Side-chain swaps in a minibinder against an NAD(P)H-binding protein

Target, an NAD(P)H-binding protein or one domain of it: MSEVNKTNSPVSRRIAIAGASGLVGKYILQGLLSDDTVSEVHALCRKELTVKHPKLVVHLVDFNNLPAIPPVDELYLAIGTTIKQAGSQSAFRAIDLDTNLRVAKVSLSAGAKRIGLVSAAGASNRSGVFYNKVKGELEEALTALAPESLLIVRPSLLLGDRSALGQKQRPAEKLAMKVFQFLGSIMPLNLRPVTAQRVAEVLLAKLPTNQGNTVISSAEIQTVSALII

Starting binder: SMTMLEWAYMPYRSAQDIRQFMEYLLSGIEDEEERERNRAEMEKLIDALENISEKDLQEVLEMFRDEMEQLGMILKSM

Predicted starting complex, target first:
């Protein structure tokens, strides 16, 4: 048993994460593994991760029939896909809504009190756009589960983080990134693209001390570090 | 004039199509000195796009269209 929990800060945090191999999720995982206040990371995955770490336990699961997991304090939900990648609207809903919700329920049963969700700019259960409606329905469903703390980030991910692919960047990719960086400098802040790494940084910084239900807009994602200084 | 939503769903078939979207964004900058500084940066990027191979340009255009589709989905929810 740890004897270091006399402080007001959370220490020896046990984490569940879903979507750890994804665009944002990989940065969340990296941050969790390097964080000395985190003692265990339980990644729920369909396939093995290439990452190895003493704190990391990979659980190969069927998301349609989730097992009970070990005790955890916090859950990071970073499962996401596109309708194109899922192959249909119903497949998208099964992944983005149903799977995230099942993981949340299992994690709450395992003792999680804090849930961090990677949602999307434009998420609304009243949206006429199917993608955004599904994202909004997930936000509402998680709210209804009434975790003690729910932190939702809504990024605008206009340019995916291709540097995380571990591949040599081609000239076209480098130029495209310069174009998108320029667009970010002249686009209204609420539409300005954010990186997947930045999204992960905001979740990792805020969830441990978040109280109640908090939504962080894409514009707010861009300014969080200025507030810390 | 076109709305941001209409720009998000343009076909973007050339470097000049990207320029036109950048011009639209620049027109929203009220300070003339700021606008002209950004126009100079835009010109450098468009020149670069016009000097890469057609194969590389088509790759950039595909990436640009993918990003503009994401913008369009965000805007439709607002």
């Amino acid at each position: 048993m740890s004897e270091v929990n006399k402080t007001n800060s959370p220490v020896s945090r046990r984490i569940a994460i879903a979507g750890a191999s994804g665009l944002v999720g990989k940065y969340i995982l990296q941050g969790l593994l390097s964080d000395d206040t985190v003692s265990e990371v339980h990644a729920l995955c369909r396939k093995e991760l290439t990452v190895k770490h003493p704190k990391l336990v990979v659980h190969l699961v069927d998301f349609n029939n989730l097992p009970a997991i070990p005790p955890v304090d916090e859950l990071y939900l970073a499962i996401g896909t596109t309708i194109k990648q899922a192959g249909s609207q119903s497949a998208f809903r099964a992944i983005d809504l149903d799977t995230n919700l099942r993981v949340a329920k299992v994690s709450l049963s395992a003792g999680a009190k804090r849930i961090g969700l990677v949602s999307a700019a434009g998420a609304s259960n009243r949206s006429g756009v199917f993608y955004n409606k599904v994202k909004g329905e997930l936000e509402e469903a998680l709210t209804a589960l009434a975790p003690e703390s729910l932190l939702i980030v809504r990024p605008s991910l206009l340019l995916g983080d291709r540097s995380a692919l571990g591949q040599k960047q081609r000239p076209a990719e480098k130029l495209a990134m310069k174009v998108f960086q320029f667009l970010g400098s002249i686009m209204p802040l609420n539409l300005r693209p954010v990186t997947a790494q930045r999204v992960a940084e905001v979740l990792l910084a805020k969830l441990p001390t978040n109280q109640g239900n908090t939504v962080i807009s894409s514009a707010e994602i861009q300014t969080v570090s200025a507030l810390i200084i | 004039s076109m709305t941001m939503l209409e720009w998000a769903y343009m076909p973007y078939r050339s470097a000049q199509d990207i320029r036109q979207f950048m011009e639209y964004l620049l027109s929203g900058i009220e300070d003339e000195e700021e606008r002209e500084r950004n126009r100079a940066e835009m010109e450098k990027l468009i020149d670069a796009l016009e000097n890469i191979s057609e194969k590389d340009l088509q790759e950039v255009l595909e990436m640009f269209r993918d990003e503009m589709e994401q913008l369009g989905m965000i805007l439709k929810s607002m």

All structures here, and every gain, loss or tie, are computed rather than measured.

1. Q: What does M73F/S77Y, near the end of the binder's fourth helix, do to the starting design?

A: The modelled interaction is about unchanged. F73 touches target V129, giving up methionine's contact with Y131 and backbone hydrogen bond to N132. Y77 trades serine's hydrogen bonds to target G122, S127 and N132 for one to the R126 backbone. New contacts may offset the old, and the starting design remains the incumbent.

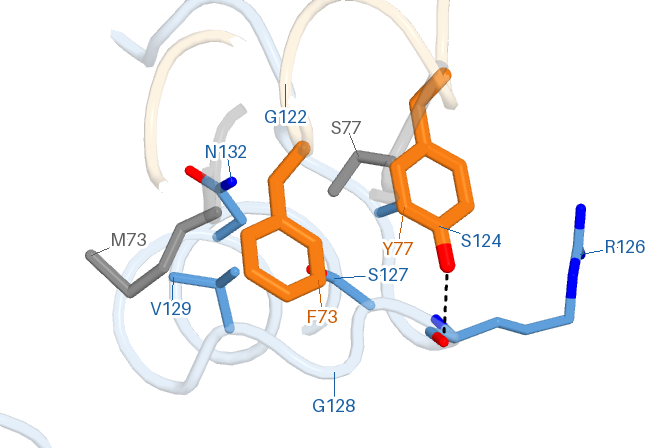
M73F and S77Y near target S127, V129 and N132, with old side chains gray, new ones orange and target residues blue. Here and below, any dashes link polar atoms that lie close in one sampled model; the text follows the consensus of the predictions, so the two can differ.

2. Q: How does E67W/I74Y, in the same helix, compare?

A: It scores level with the incumbent and is set aside. Glutamate 67 touches only target F180, whereas tryptophan also reaches L157, L183, M187 and P193. Y74 hydrogen-bonds to the target's N190 backbone. Binder S77, however, loses its bonds to target S127 and N132, which may cancel the benefit of the extra hydrophobic contact.

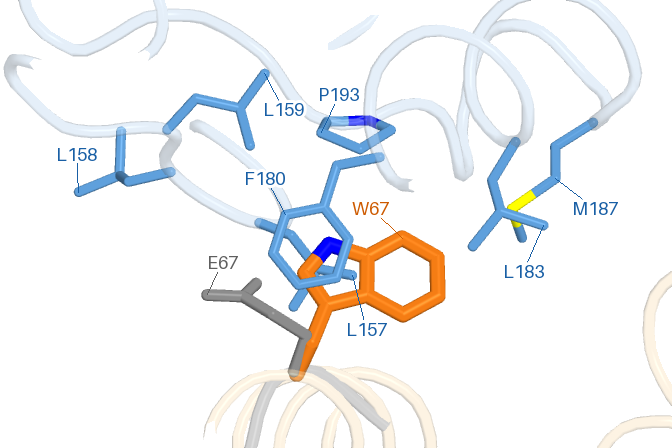
E67W beside target L157, F180, L183, M187 and P193.

3. Q: What follows from L45F in helix 3 with E59M in helix 4?

A: Predicted binding holds steady, so neither swap is kept. F45 retains leucine's contacts with target K178 and F182 and adds V179, which binder F64 stops touching. M59 still lies against target R170 but cannot form glutamate's salt bridge. Contacts seem to be redistributed without net gain.

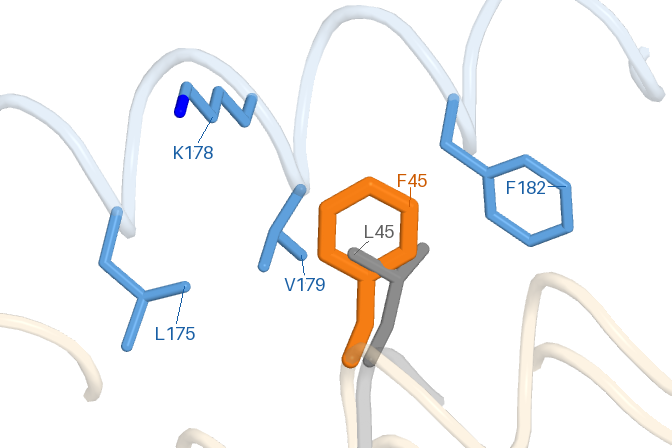
L45F among target L175, K178, V179 and F182.

4. Q: Is E41L/M73T expected to help or hurt?

A: Neither, and the incumbent stays. Leucine 41, in helix 3, rests against target F182 as glutamate does. T73 exchanges target Y131 for V129 and keeps the hydrogen bond to N132, which uses the binder's backbone and so need not depend on methionine.

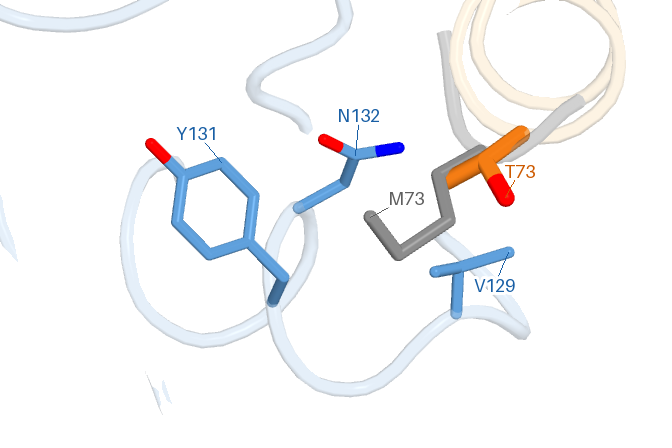
M73T next to target V129, Y131 and N132.

5. Q: What happens with K55E/S77D, at opposite ends of helix 4?

A: The modelled interface is no better or worse, and the pair is dropped. Binder position 55 has no lasting target contact with either charge. Aspartate 77 keeps serine's hydrogen bonds to target S127 and N132 but loses the one to the G122 backbone, so it appears to be a workable substitute.

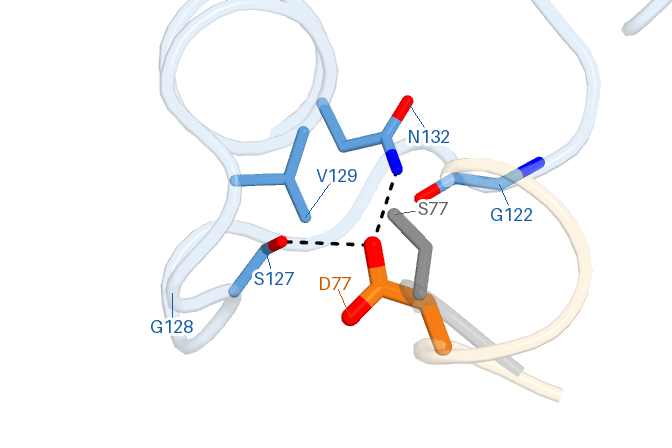
S77D with target G122, S127 and N132.

6. Q: Where does E41D/Q70K place the design?

A: It ties with the incumbent, which stays. The shorter D41 still reaches target F182. In helix 4, glutamine 70 only grazes target L157 and L158, and lysine only grazes L158, so little contact is at stake.

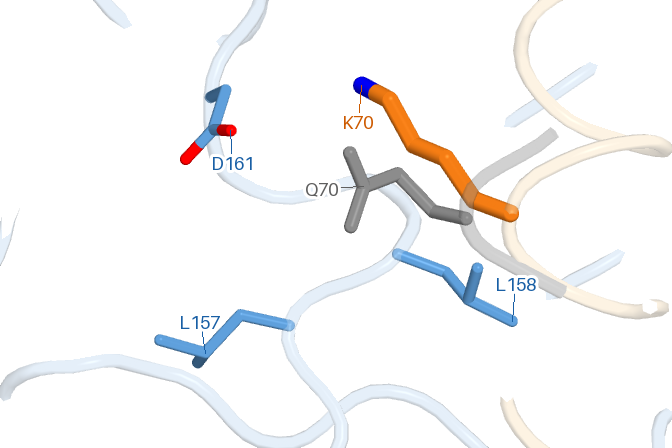
Q70K near target L157, L158 and D161.

7. Q: What is the effect of E59Y/S77L?

A: Predicted binding barely moves, and the swaps are not retained. Y59 replaces the salt bridge to target R170 with a hydrogen bond to E173, removing a close approach of like charges. L77 cannot hydrogen-bond through its side chain and loses steady contact with the target. Either the changes balance or serine's bonds contribute little here.

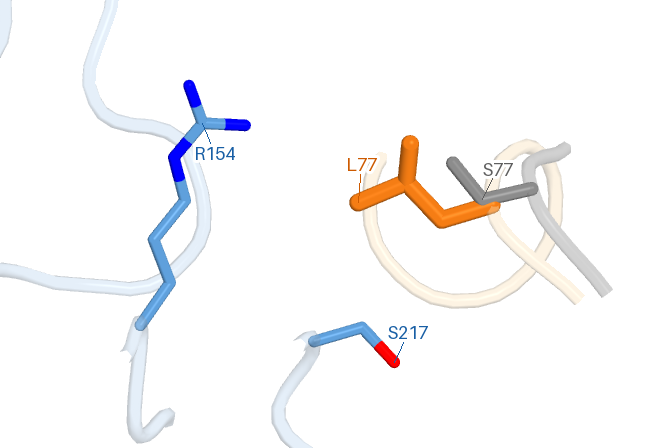
S77L, with the old binder laid onto the new pose and target R154 and S217 drawn.

8. Q: How do the adjacent swaps K76E/S77D fare?

A: They score about the same as the incumbent and go no further. E76 gives up lysine's contact with target V129, while D77 again hydrogen-bonds to S127 and N132. Binder L71 and M73 also lose their contacts with target L191 and Y131, suggesting that this end of the helix tolerates some loosening.

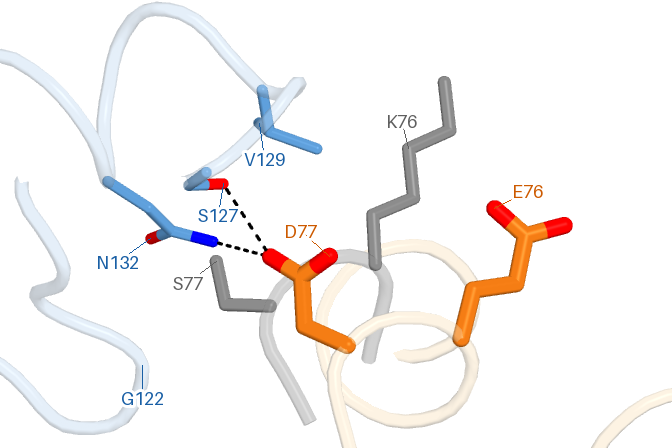
K76E and S77D by target S127, V129 and N132.

9. Q: What does S77D do alone?

A: The modelled interaction is essentially the same, so serine stays. Aspartate sits against target G122 and hydrogen-bonds to S127 and N132, both of which can donate to a carboxylate. With no partner swap to mask it, the substitution looks neutral.

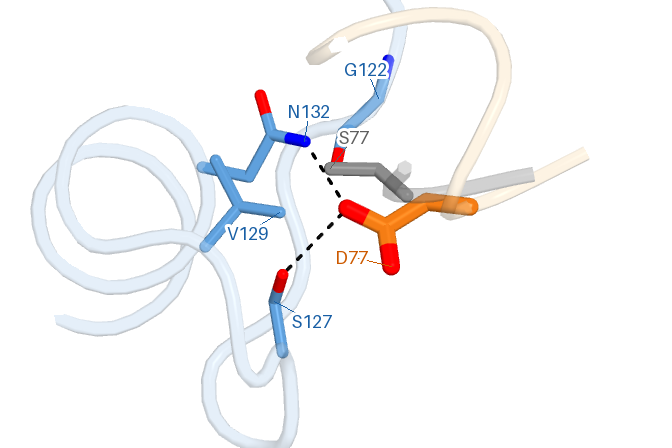
S77D beside target G122, S127, V129 and N132.

10. Q: And E59L alone?

A: No real change in binding is predicted, and the incumbent stands. Leucine merely brushes target R170, A172 and E173. Glutamate's attraction to R170 may be offset by repulsion from E173, which would fit the ties seen with methionine and tyrosine too.

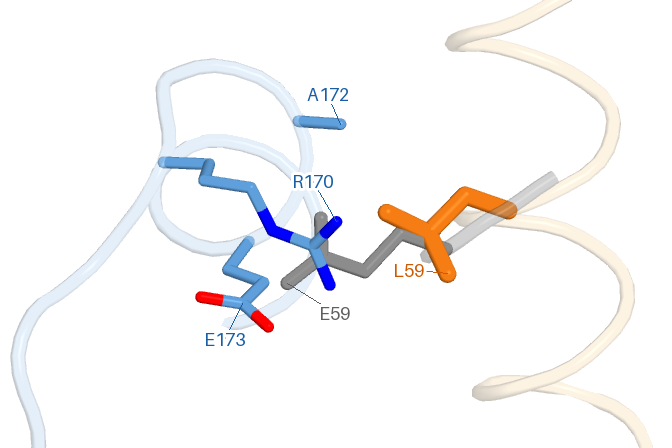
E59L facing target R170, A172 and E173.

11. Q: What comes of E67Q/S77D?

A: The pair is predicted to strengthen binding and becomes the incumbent. Q67 keeps the contact with target F180 and adds L157, D77 hydrogen-bonds to S127 and N132, and binder E62 gains a salt bridge to target K84. A neutral amide plausibly suits the hydrophobic surroundings of position 67 better than a carboxylate. Since S77D alone is neutral, the evidence points toward E67Q, though it may need its partner.

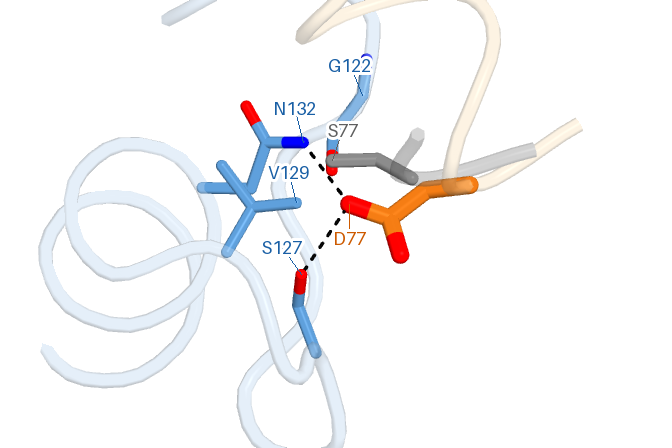
S77D, made together with E67Q, near target G122, S127 and N132.

12. Q: On this new background, what does Q70H do?

A: The modelled interface improves, and H70 is carried forward. Glutamine 70 now lies against target Y131 and L157, and histidine touches the same residues, while binder L26 regains a contact with target I186 lost in step 11. A flat, more rigid ring may fit these neighbours better, but the contacts do not settle the reason.

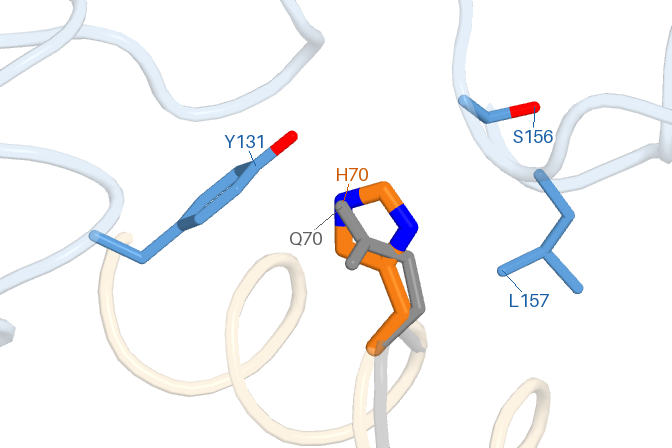
Q70H with target Y131, S156 and L157.

13. Q: How does F21Y in helix 2 combine with Q67I?

A: The design scores far below the incumbent and is discarded. Y21 touches target L183 as phenylalanine does. In the incumbent's current model, Q67 hydrogen-bonds to the backbone of target L158, and isoleucine cannot, although it contacts L157 and F180. The binder also loses the salt bridge from E62 to target K84 and the contact of H70 with target Y131. The missing hydrogen bond is a plausible cause, but the added hydroxyl at 21 could share the blame.

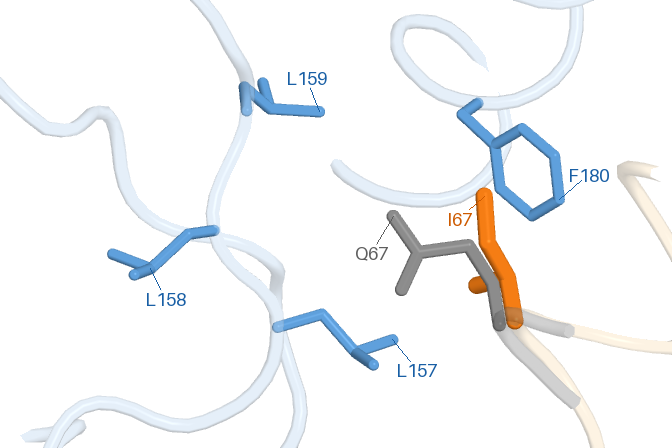
Q67I among target L157, L158, L159 and F180.

14. Q: What is predicted for E62Q/L71Y, both in helix 4?

A: The modelled interaction gets much weaker, so the incumbent stays. Q62 loses the salt bridge to target K84, and binder D66 loses its own to the same lysine. Y71 meets target L157, M187 and L191 as leucine does, but brings more bulk and a hydroxyl to a nonpolar patch. Lost charge pairing, crowding or both could be responsible.

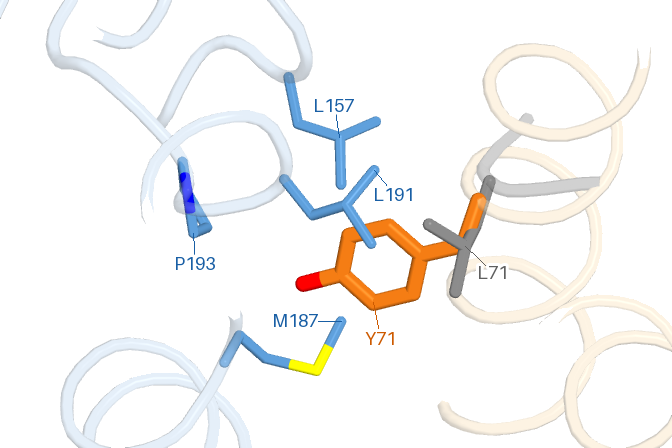
L71Y against target L157, M187, L191 and P193.

15. Q: What does Q67F do by itself?

A: It is expected to hurt greatly and is rejected. The ring touches target L157, F180, L183 and P193 but forfeits the hydrogen bond to the L158 backbone. Binder F64 loses target F180, and binder D66 loses its salt bridge to target K84. Extra hydrophobic contact apparently cannot replace glutamine's bond. Tryptophan in step 2 may escape this cost because it replaces a glutamate that lacks the bond.

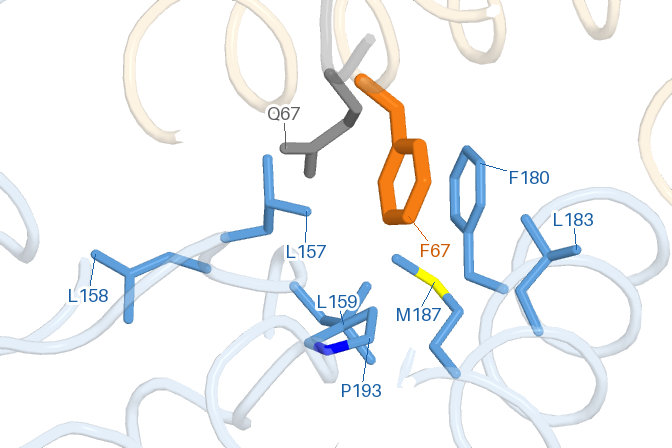
Q67F beside target L157, L158, F180, L183 and P193.

16. Q: How does W7Y in helix 1 with N38H in helix 3 compare?

A: It scores above the incumbent and takes its place. Binder position 7 has no persistent target contact as either residue, and H38 touches target F182 and I186 just as asparagine does. Histidine might cover them more snugly, or tyrosine might suit the binder's fold, but the contacts do not explain the gain and neither swap can claim it alone.

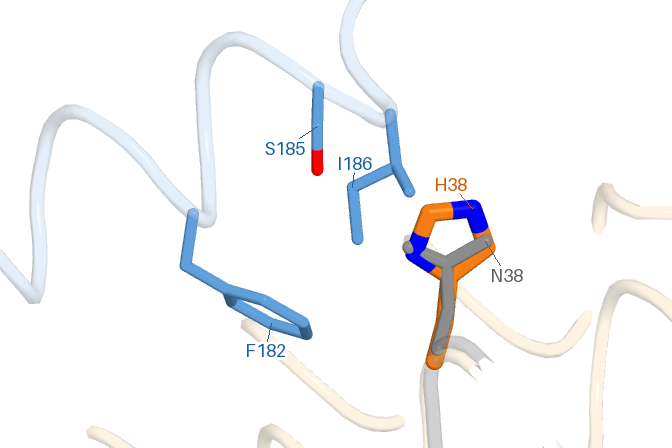
N38H near target F182, S185 and I186.

17. Q: What is the result of F21I?

A: The modelled interface deteriorates sharply, and phenylalanine stays. F21 rests against target L183, which the shorter, branched isoleucine hardly reaches, and neighbouring binder M22 loses L183 too. New contacts from binder M68 and M78 to target F180 and L191 do not compensate. Hydrophobicity alone seems insufficient without the ring's reach and shape.

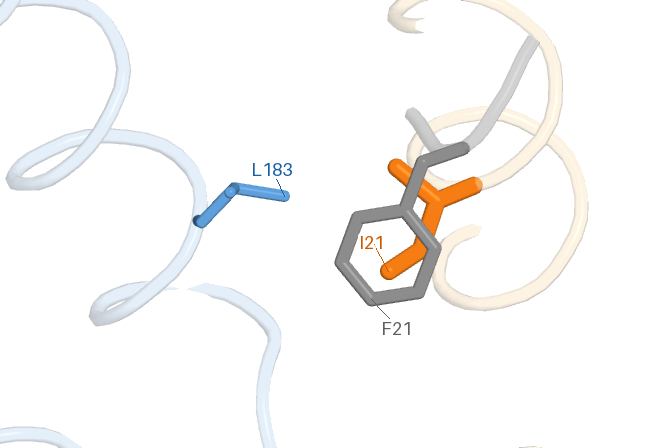
F21I opposite target L183.

18. Q: With Y7 and H38 in place, how does Q67F fare?

A: It is again predicted to weaken binding greatly and is not kept. As in step 15, the hydrogen bond to the target's L158 backbone disappears and binder F64 loses target F180. This time no salt bridge is lost, which supports the missing hydrogen bond or competition for F180 as the cause.

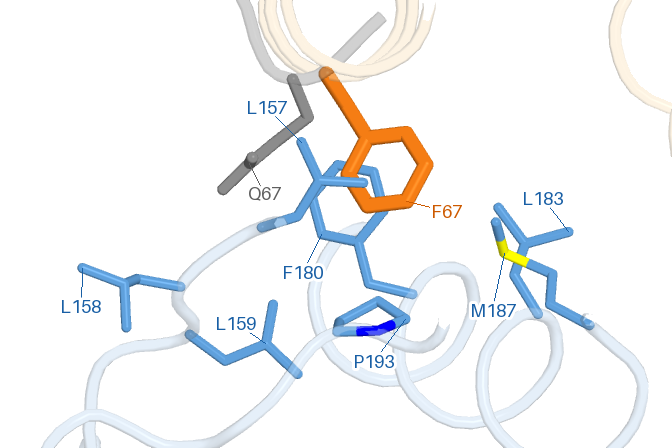
Q67F with target L157, L158, F180, L183 and P193.

The best design overall comes from step 16 and carries W7Y/N38H/E67Q/Q70H/S77D. It scores far above the start, and its interface is predicted with confidence.

Final binder: SMTMLEYAYMPYRSAQDIRQFMEYLLSGIEDEEERERHRAEMEKLIDALENISEKDLQEVLEMFRDQMEHLGMILKDM

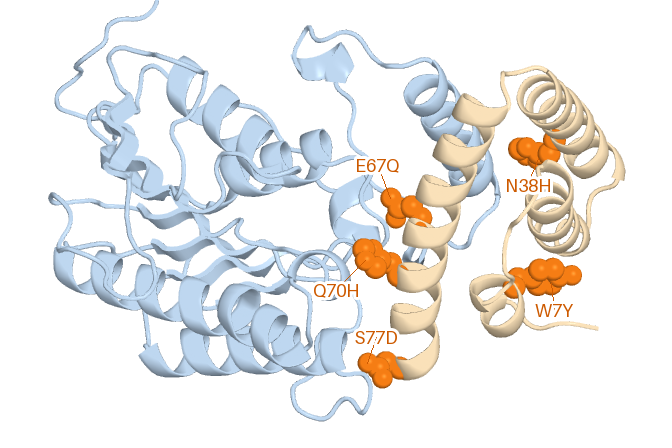
The whole final complex, with the target pale blue, the binder pale orange and side chains that differ from the start as orange spheres.

The predictions favor a broad hydrophobic grip on the target's helical stretch from A172 to I186. Binder F21, M22 and F64 meet target L183; L25, L26, I29 and H38 cover I186; M42 and L45 meet F182; and A48, L49, I52, V60 and M63 line the surface formed by A172, L175 and A176. Many of these are never swapped, so their roles rest on modelled contacts. Phenylalanine is favored at binder position 21, where isoleucine should be avoided.

Along helix 4, the predictions favor well-placed polar groups beside the hydrophobic ones: glutamine at 67 to hydrogen-bond to the target's L158 backbone, and histidine at 70 against target L157. Replacing that glutamine with a hydrophobic residue is disfavored, most clearly for phenylalanine. Glutamate 62, paired with target K84, and leucine 71, against target L157, M187 and L191, are safest kept, though they are only changed together. Binder positions 41, 59, 73 and 77 look tolerant on the starting background, with serine or aspartate at 77 suiting target S127 and N132. Larger side chains that simply touch more of this target bring no predicted gain in these steps.